# Fitting a nanobody to a capsular biosynthesis protein

A proline sits within a helix on our target, a capsular biosynthesis protein, offering its nonpolar ring to a binder. Leucines and several charged side chains lie nearby. Here we compare a series of nanobody (VHH) variants at this site.

Target sequence: MKRLVVDLDDTLTKNNPDLSYSDKEPNLPLIEKLREYKSEGFEILIQTARNMRTYQGAVGKINANTLPIIIEWLKKHDVPYDEIYVGKPWCGTEGFYIDDRAVRPSEFLSLSLEEINTLIETHK

Starting nanobody: EVQLVESGGGLVQPGRSLTLSCAASGFDFSNSYMGWYRQAPGKQRELVAAIGKHSNYYADSVKGRFTISRDNAKNSIYLQMNSLRPEDTALYYCAAWDYTSGREYWGQGTQVTVSS

The predicted pose of the binder on its target:
Amino acid sequence: MKRLVVDLDDTLTKNNPDLSYSDKEPNLPLIEKLREYKSEGFEILIQTARNMRTYQGAVGKINANTLPIIIEWLKKHDVPYDEIYVGKPWCGTEGFYIDDRAVRPSEFLSLSLEEINTLIETHK
Amino acid sequence: EVQLVESGGGLVQPGRSLTLSCAASGFDFSNSYMGWYRQAPGKQRELVAAIGKHSNYYADSVKGRFTISRDNAKNSIYLQMNSLRPEDTALYYCAAWDYTSGREYWGQGTQVTVSS
Repeated sequence: MKRLVVDLDDTLTKNNPDLSYSDKEPNLPLIEKLREYKSEGFEILIQTARNMRTYQGAVGKINANTLPIIIEWLKKHDVPYDEIYVGKPWCGTEGFYIDDRAVRPSEFLSLSLEEINTLIETHK
Repeated sequence: EVQLVESGGGLVQPGRSLTLSCAASGFDFSNSYMGWYRQAPGKQRELVAAIGKHSNYYADSVKGRFTISRDNAKNSIYLQMNSLRPEDTALYYCAAWDYTSGREYWGQGTQVTVSS
């Protein structure tokens, strides 16, 4: 089974705190690489912590207020995806995610699939 | 040595057209994401158009007027700019993200001036 679990903010979008969510610039080289992976049979799942701080984890409010903006933005920039999840646990202001199958956006951009697979194997 | 060499800029009247060309060498052109950026005096550099294997991107300000294209045999990208306006006046840069090296490359720019 071929699946990519892809973050939204600062992964599909470029970091710019001065822009509203609807106006965030797309990370075009990364989105193009997702299209290539999808053409090779990968499913694309977006998972985001967007507005988890703002709504204090109230996923129902995120569904009502945040998700429509996300969907509009994804459509505007023709981002490929098969599934989307809100409510990803937020790391807080000083935290981070730890995962044996995670790669950084820069690694995804600069490495081939074979190189990524090697990277994951090496870090077991 | 990587080179991105822009050409085709100049002075033109409003409503006219120009074609910009960018000739690339020294990197894996066919495995790259490329685009045109512009910077007007006193403004931030902005993306105008970009082209990948699967898609084209256009800034809202140029949609319907500008067309980006790619010729892998000539290692070149082009920007056809129609219905030019004074606000299109800027230094236009060719840029490339090379997936093979993980490096971003920039040209020196070509000036486009739209004035009566």

Every structure and binding outcome here comes from computational prediction rather than measurement. Residues are numbered sequentially along each chain, not by an antibody scheme.

At the start, the binder's Tyr33, Trp97 and Tyr99 surround that proline, Pro29, while its Lys53, His54 and Ser55 hydrogen-bond to the target's Glu32. Each design makes one change to the current lead, initially the starting nanobody.

## CDR3 and CDR2 around Leu28 and Pro29

Problem: What happens to binding if we go with W97F?

Solution: It is predicted to improve. In CDR3, phenylalanine keeps tryptophan's contacts with the target's Pro29 and Leu109, although binder His54 loses contact with target Arg35. The smaller ring may fit more comfortably, but the contacts alone don't explain the gain. W97F carries forward.

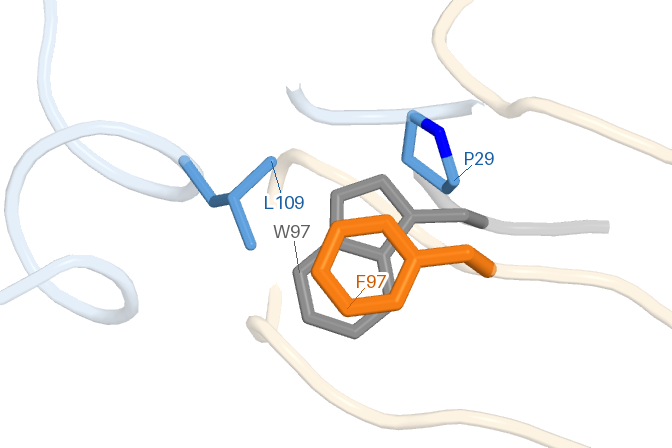
W97F beside Pro29 and Leu109, with the old side chain gray, the new one orange and target residues blue. Here and below, any dashes link polar atoms that lie close in one sampled model; the discussion ignores those that don't recur across predictions.

Problem: Would Y57F be a gain or a loss for binding?

Solution: A predicted loss. In the current lead, CDR2's Tyr57 rests against the target's Leu28 and hydrogen-bonds to its His77. Phenylalanine only leans on His77, suggesting that a polar group is useful here.

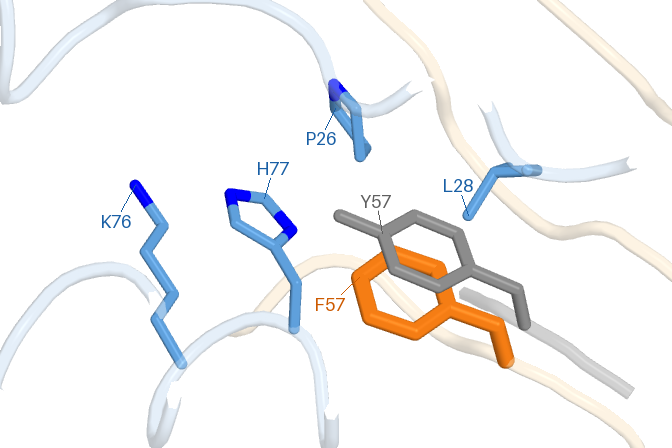
Y57F with the target's Pro26, Leu28, Lys76 and His77.

Problem: What's A50V likely to do to binding?

Solution: Likely diminish it sharply, by the prediction. CDR2's Ala50 just grazes the target's Leu28, and the valine variant cannot be placed reliably. There may be no room for a branched side chain.

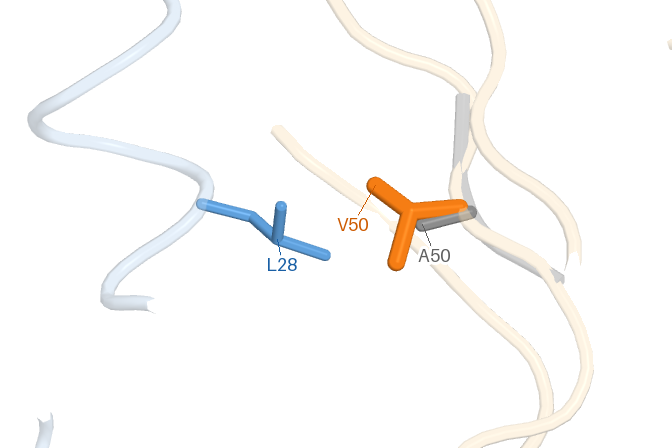
A50V laid onto the earlier design's pose, near the target's Leu28.

Problem: How does Y99I compare with the current lead?

Solution: It is predicted to underperform badly. CDR3's Tyr99 hydrogen-bonds to the backbone of target Pro29 and lies against both that proline and Leu109. Isoleucine yields no dependable binding geometry, perhaps because it lacks tyrosine's reach and hydroxyl.

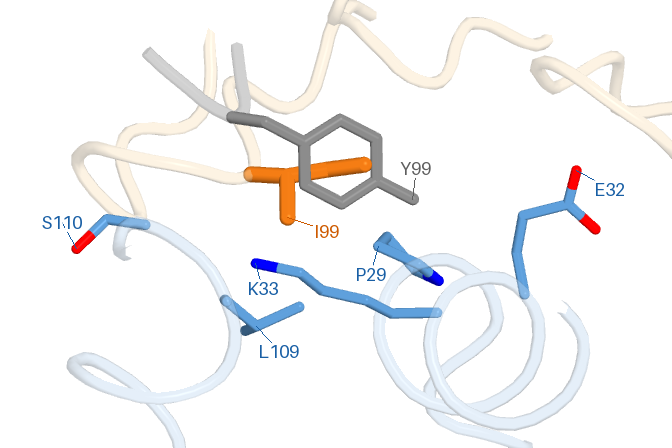
Y99I overlaid on the earlier pose, with the target's Pro29, Lys33 and Leu109.

Problem: What happens to binding with G102H?

Solution: Predicted binding gets much weaker. CDR3's Gly102 brushes the target's Ser110, and with histidine the complex becomes uncertain. The loop may need glycine's small size or backbone freedom.

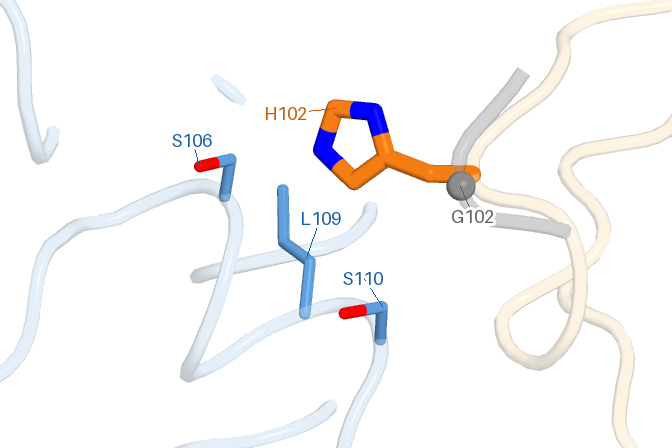
G102H with the target's Ser106, Leu109 and Ser110.

## The flanks near His77 and Ser110

Problem: Would Y57Q be a gain or a loss?

Solution: A predicted gain. Glutamine trades tyrosine's packing and hydrogen bond for glancing contacts with the target's Arg35, His77 and Asp78, while binder His54 regains its contact with Arg35. Given phenylalanine's result, these polar neighbors seem to favor polarity over an aromatic ring. Y57Q joins W97F in the current lead.

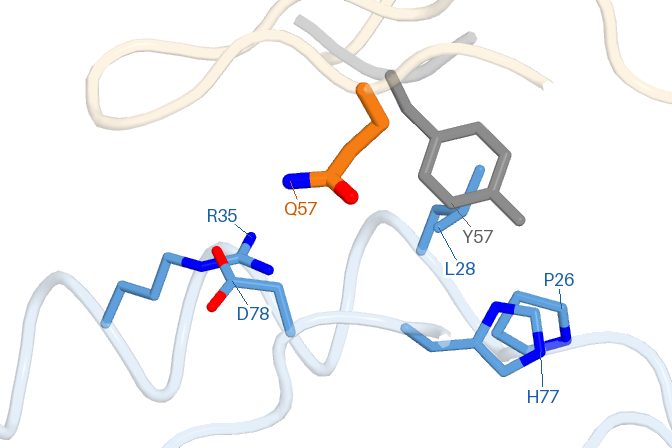
Y57Q with the target's Leu28, Arg35, His77 and Asp78.

Problem: What's G102Q likely to do to binding?

Solution: The prediction has it falling steeply. Where glycine only skims target Ser110, glutamine presses against it and target Ser106, hydrogen-bonding to the latter's backbone. However, binder His54 loses its packing against target Glu32, and binder Ser55 its backbone hydrogen bond to that residue. A side chain here may nudge CDR2 out of position.

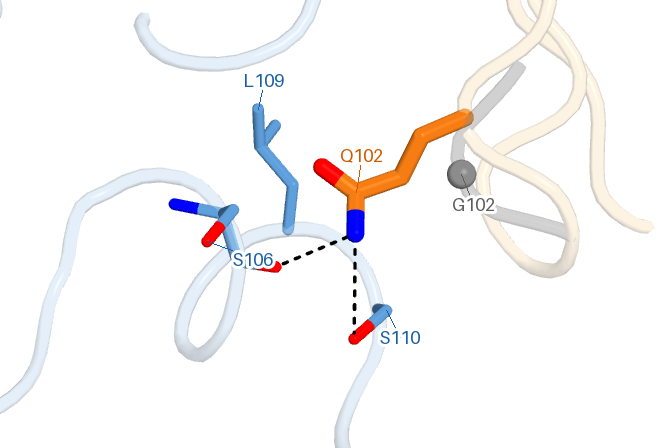
G102Q with the target's Ser106, Leu109 and Ser110.

## CDR2 at Glu32 and Arg35

Problem: How does G52N compare with the current lead?

Solution: It is expected to fall far short. CDR2's Gly52 lightly touches the target's Glu32, and the asparagine variant has no trustworthy placement. Added bulk could disturb the neighboring binder backbone, which hydrogen-bonds to that glutamate.

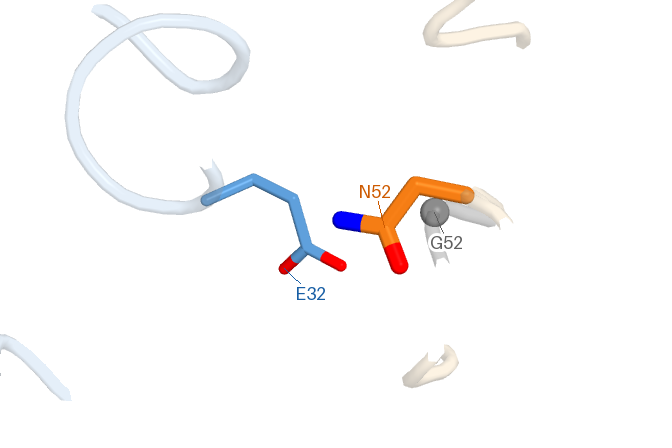
G52N laid onto the earlier pose, beside the target's Glu32.

Problem: What happens to binding if we go with S55H?

Solution: Predicted binding improves. Serine's hydrogen bonds to the target's Glu32 and Arg35 disappear, but histidine stays against Arg35 and reaches target Asp78. Binder Gln57 also gains a hydrogen bond to Asp78. The polar ring plausibly covers this charged pair better, and S55H carries forward.

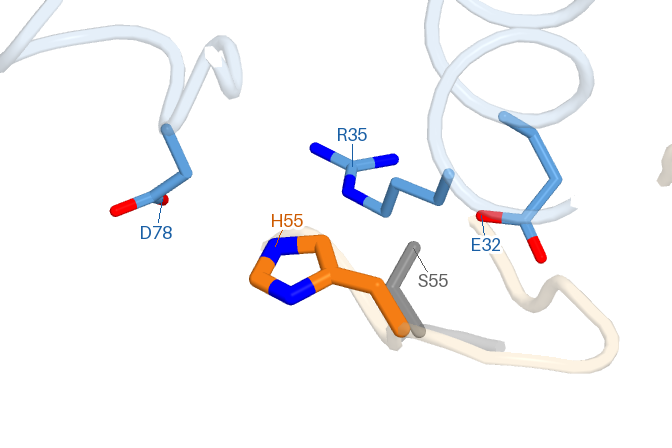
S55H with the target's Glu32, Arg35 and Asp78.

## CDR3 and CDR1 facing Pro29

Problem: Would Y99D be a gain or a loss?

Solution: A large predicted loss. Tyrosine's contacts with the target's Pro29 and Leu109 give way to an uncertain complex. A short, charged aspartate probably suits these nonpolar side chains poorly, and it cannot donate a hydrogen bond to the proline's backbone oxygen.

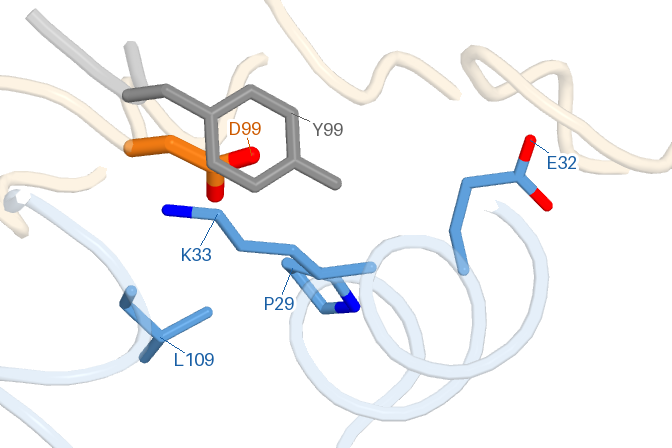
Y99D overlaid on the earlier pose, with the target's Pro29, Glu32, Lys33 and Leu109.

Problem: What's Y99F likely to do to binding?

Solution: Diminish it greatly, as modelled. Phenylalanine still meets the target's Pro29 and Leu109, and adds Lys33, but the hydrogen bond to Pro29 is gone. On the binder's CDR2, His55 replaces Gln57 in hydrogen-bonding to target Asp78, and His54 leaves target Arg35. Isoleucine, aspartate and phenylalanine all lack the hydroxyl, which appears to be an anchor.

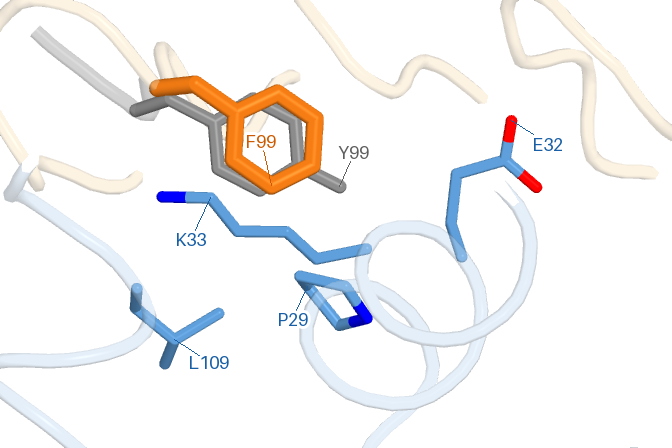
Y99F with the target's Pro29, Glu32, Lys33 and Leu109.

Problem: How does Y33F compare with the current lead?

Solution: It is predicted to trail by a wide margin. Either ring at this CDR1 position contacts the target's Leu28, Pro29 and Glu32, so local contacts don't explain the drop. Elsewhere, binder His54 stops packing against target Glu32 and Arg35, and binder His55 against target Asp78. The hydroxyl may help position CDR2 indirectly.

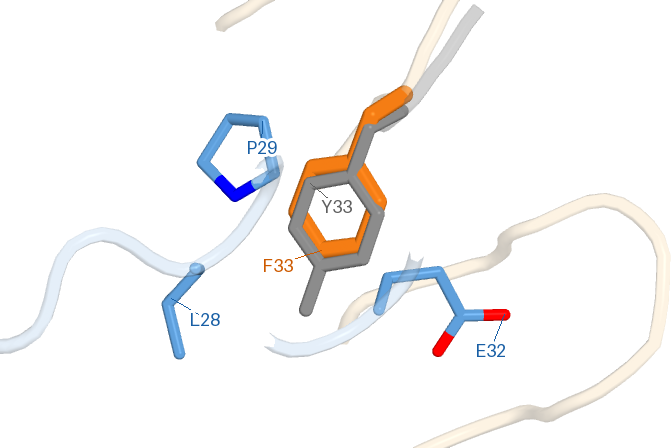
Y33F with the target's Leu28, Pro29 and Glu32.

## CDR2 and CDR1 across Asp78 and Glu32

Problem: What happens to binding with H55R?

Solution: Predicted binding gets weaker. Arginine keeps histidine's contacts with the target's Arg35 and Asp78 and adds a salt bridge to Asp78, but binder Gln57 loses its hydrogen bond there. That loss, or a positive charge so near Arg35, may outweigh the new bridge.

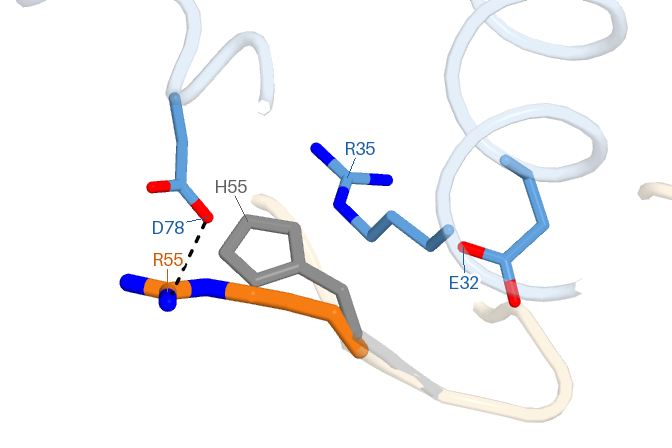
H55R with the target's Glu32, Arg35 and Asp78.

Problem: Would Y33R be a gain or a loss?

Solution: A heavy predicted loss. Tyrosine spans the target's Leu28, Pro29 and Glu32, whereas the arginine variant finds no convincing arrangement. Its charge could complement the glutamate, but its flexible chain probably covers the nonpolar pair poorly.

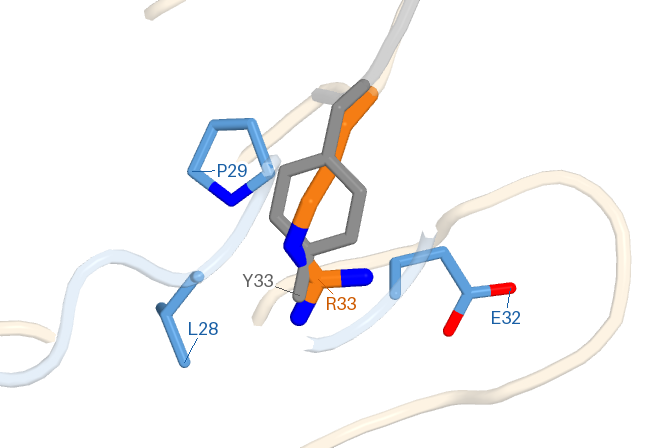
Y33R laid onto the earlier pose, with the target's Leu28, Pro29 and Glu32.

Problem: What's Y33P likely to do to binding?

Solution: It is expected to weaken it severely. Without tyrosine against the target's Leu28, Pro29 and Glu32, the binder's position is unresolved. Proline has little reach and no backbone NH, so it may both uncover the patch and distort CDR1.

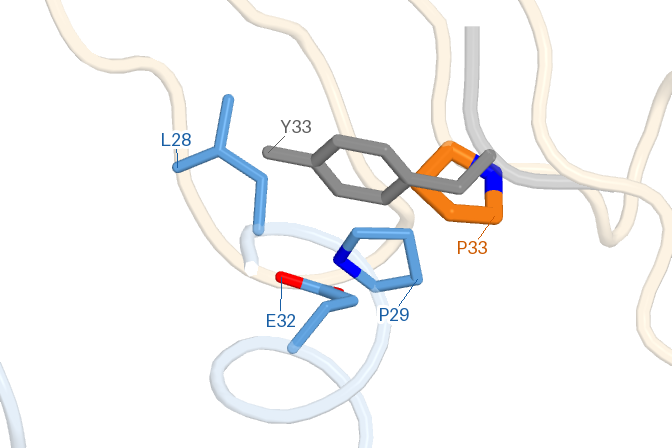
Y33P with the target's Leu28, Pro29 and Glu32.

Problem: How does G52N compare now that the current lead carries His55?

Solution: It is again predicted to do far worse. Glycine's faint contact with target Glu32 gives way to a complex that cannot be modelled reliably. The preference for glycine seems to hold with either serine or histidine at binder position 55.

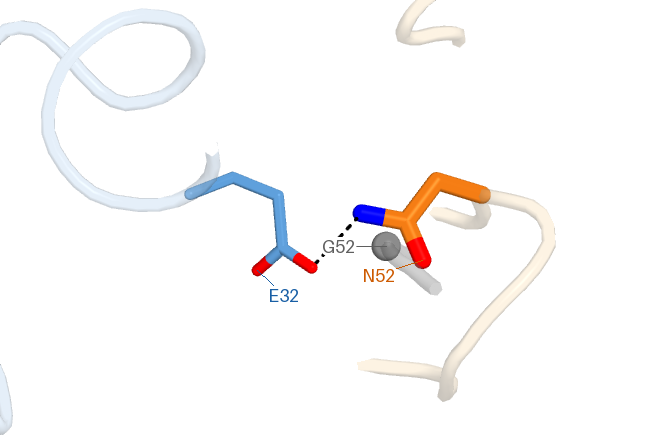
G52N beside the target's Glu32.

## The whole interface

The best design overall is S55H+Y57Q+W97F. It is predicted to bind far better than the start, and its interface is modelled with confidence.

Final nanobody: EVQLVESGGGLVQPGRSLTLSCAASGFDFSNSYMGWYRQAPGKQRELVAAIGKHHNQYADSVKGRFTISRDNAKNSIYLQMNSLRPEDTALYYCAAFDYTSGREYWGQGTQVTVSS

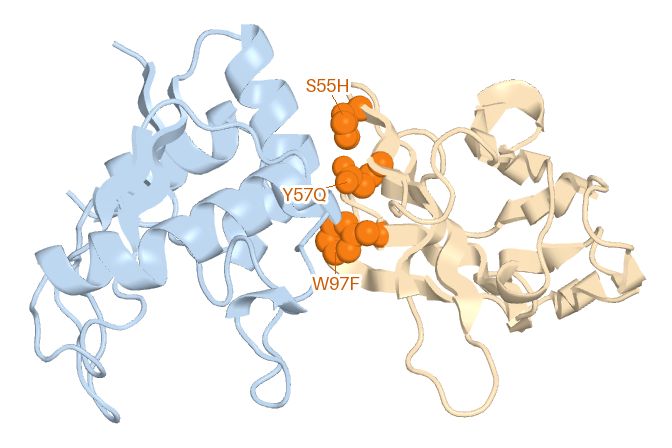
The final complex, with the target pale blue, the binder pale orange and the side chains of S55H+Y57Q+W97F as orange spheres.

## What this target wants from a binder

The predictions favor aromatic cover over the target's Leu28, Pro29 and Leu109. On the binder, that means tyrosines at 33 and 99, hydroxyls included, and phenylalanine over tryptophan at 97. Framework Leu47, never varied here, adds contact with Leu28.

At the charged patch, they favor polar partners. The binder's Lys53 and His54, also never varied, make backbone hydrogen bonds to target Glu32. Its His55 lies against target Arg35 and Asp78, and its Gln57 hydrogen-bonds to that aspartate.

The predictions disfavor enlarging the binder's Ala50, Gly52 or Gly102, replacing Tyr33 or Tyr99, and placing phenylalanine at 57 or arginine at 55. An added hydrogen bond or salt bridge can accompany weaker predicted binding, so weigh each new contact against what the rest of the interface gives up.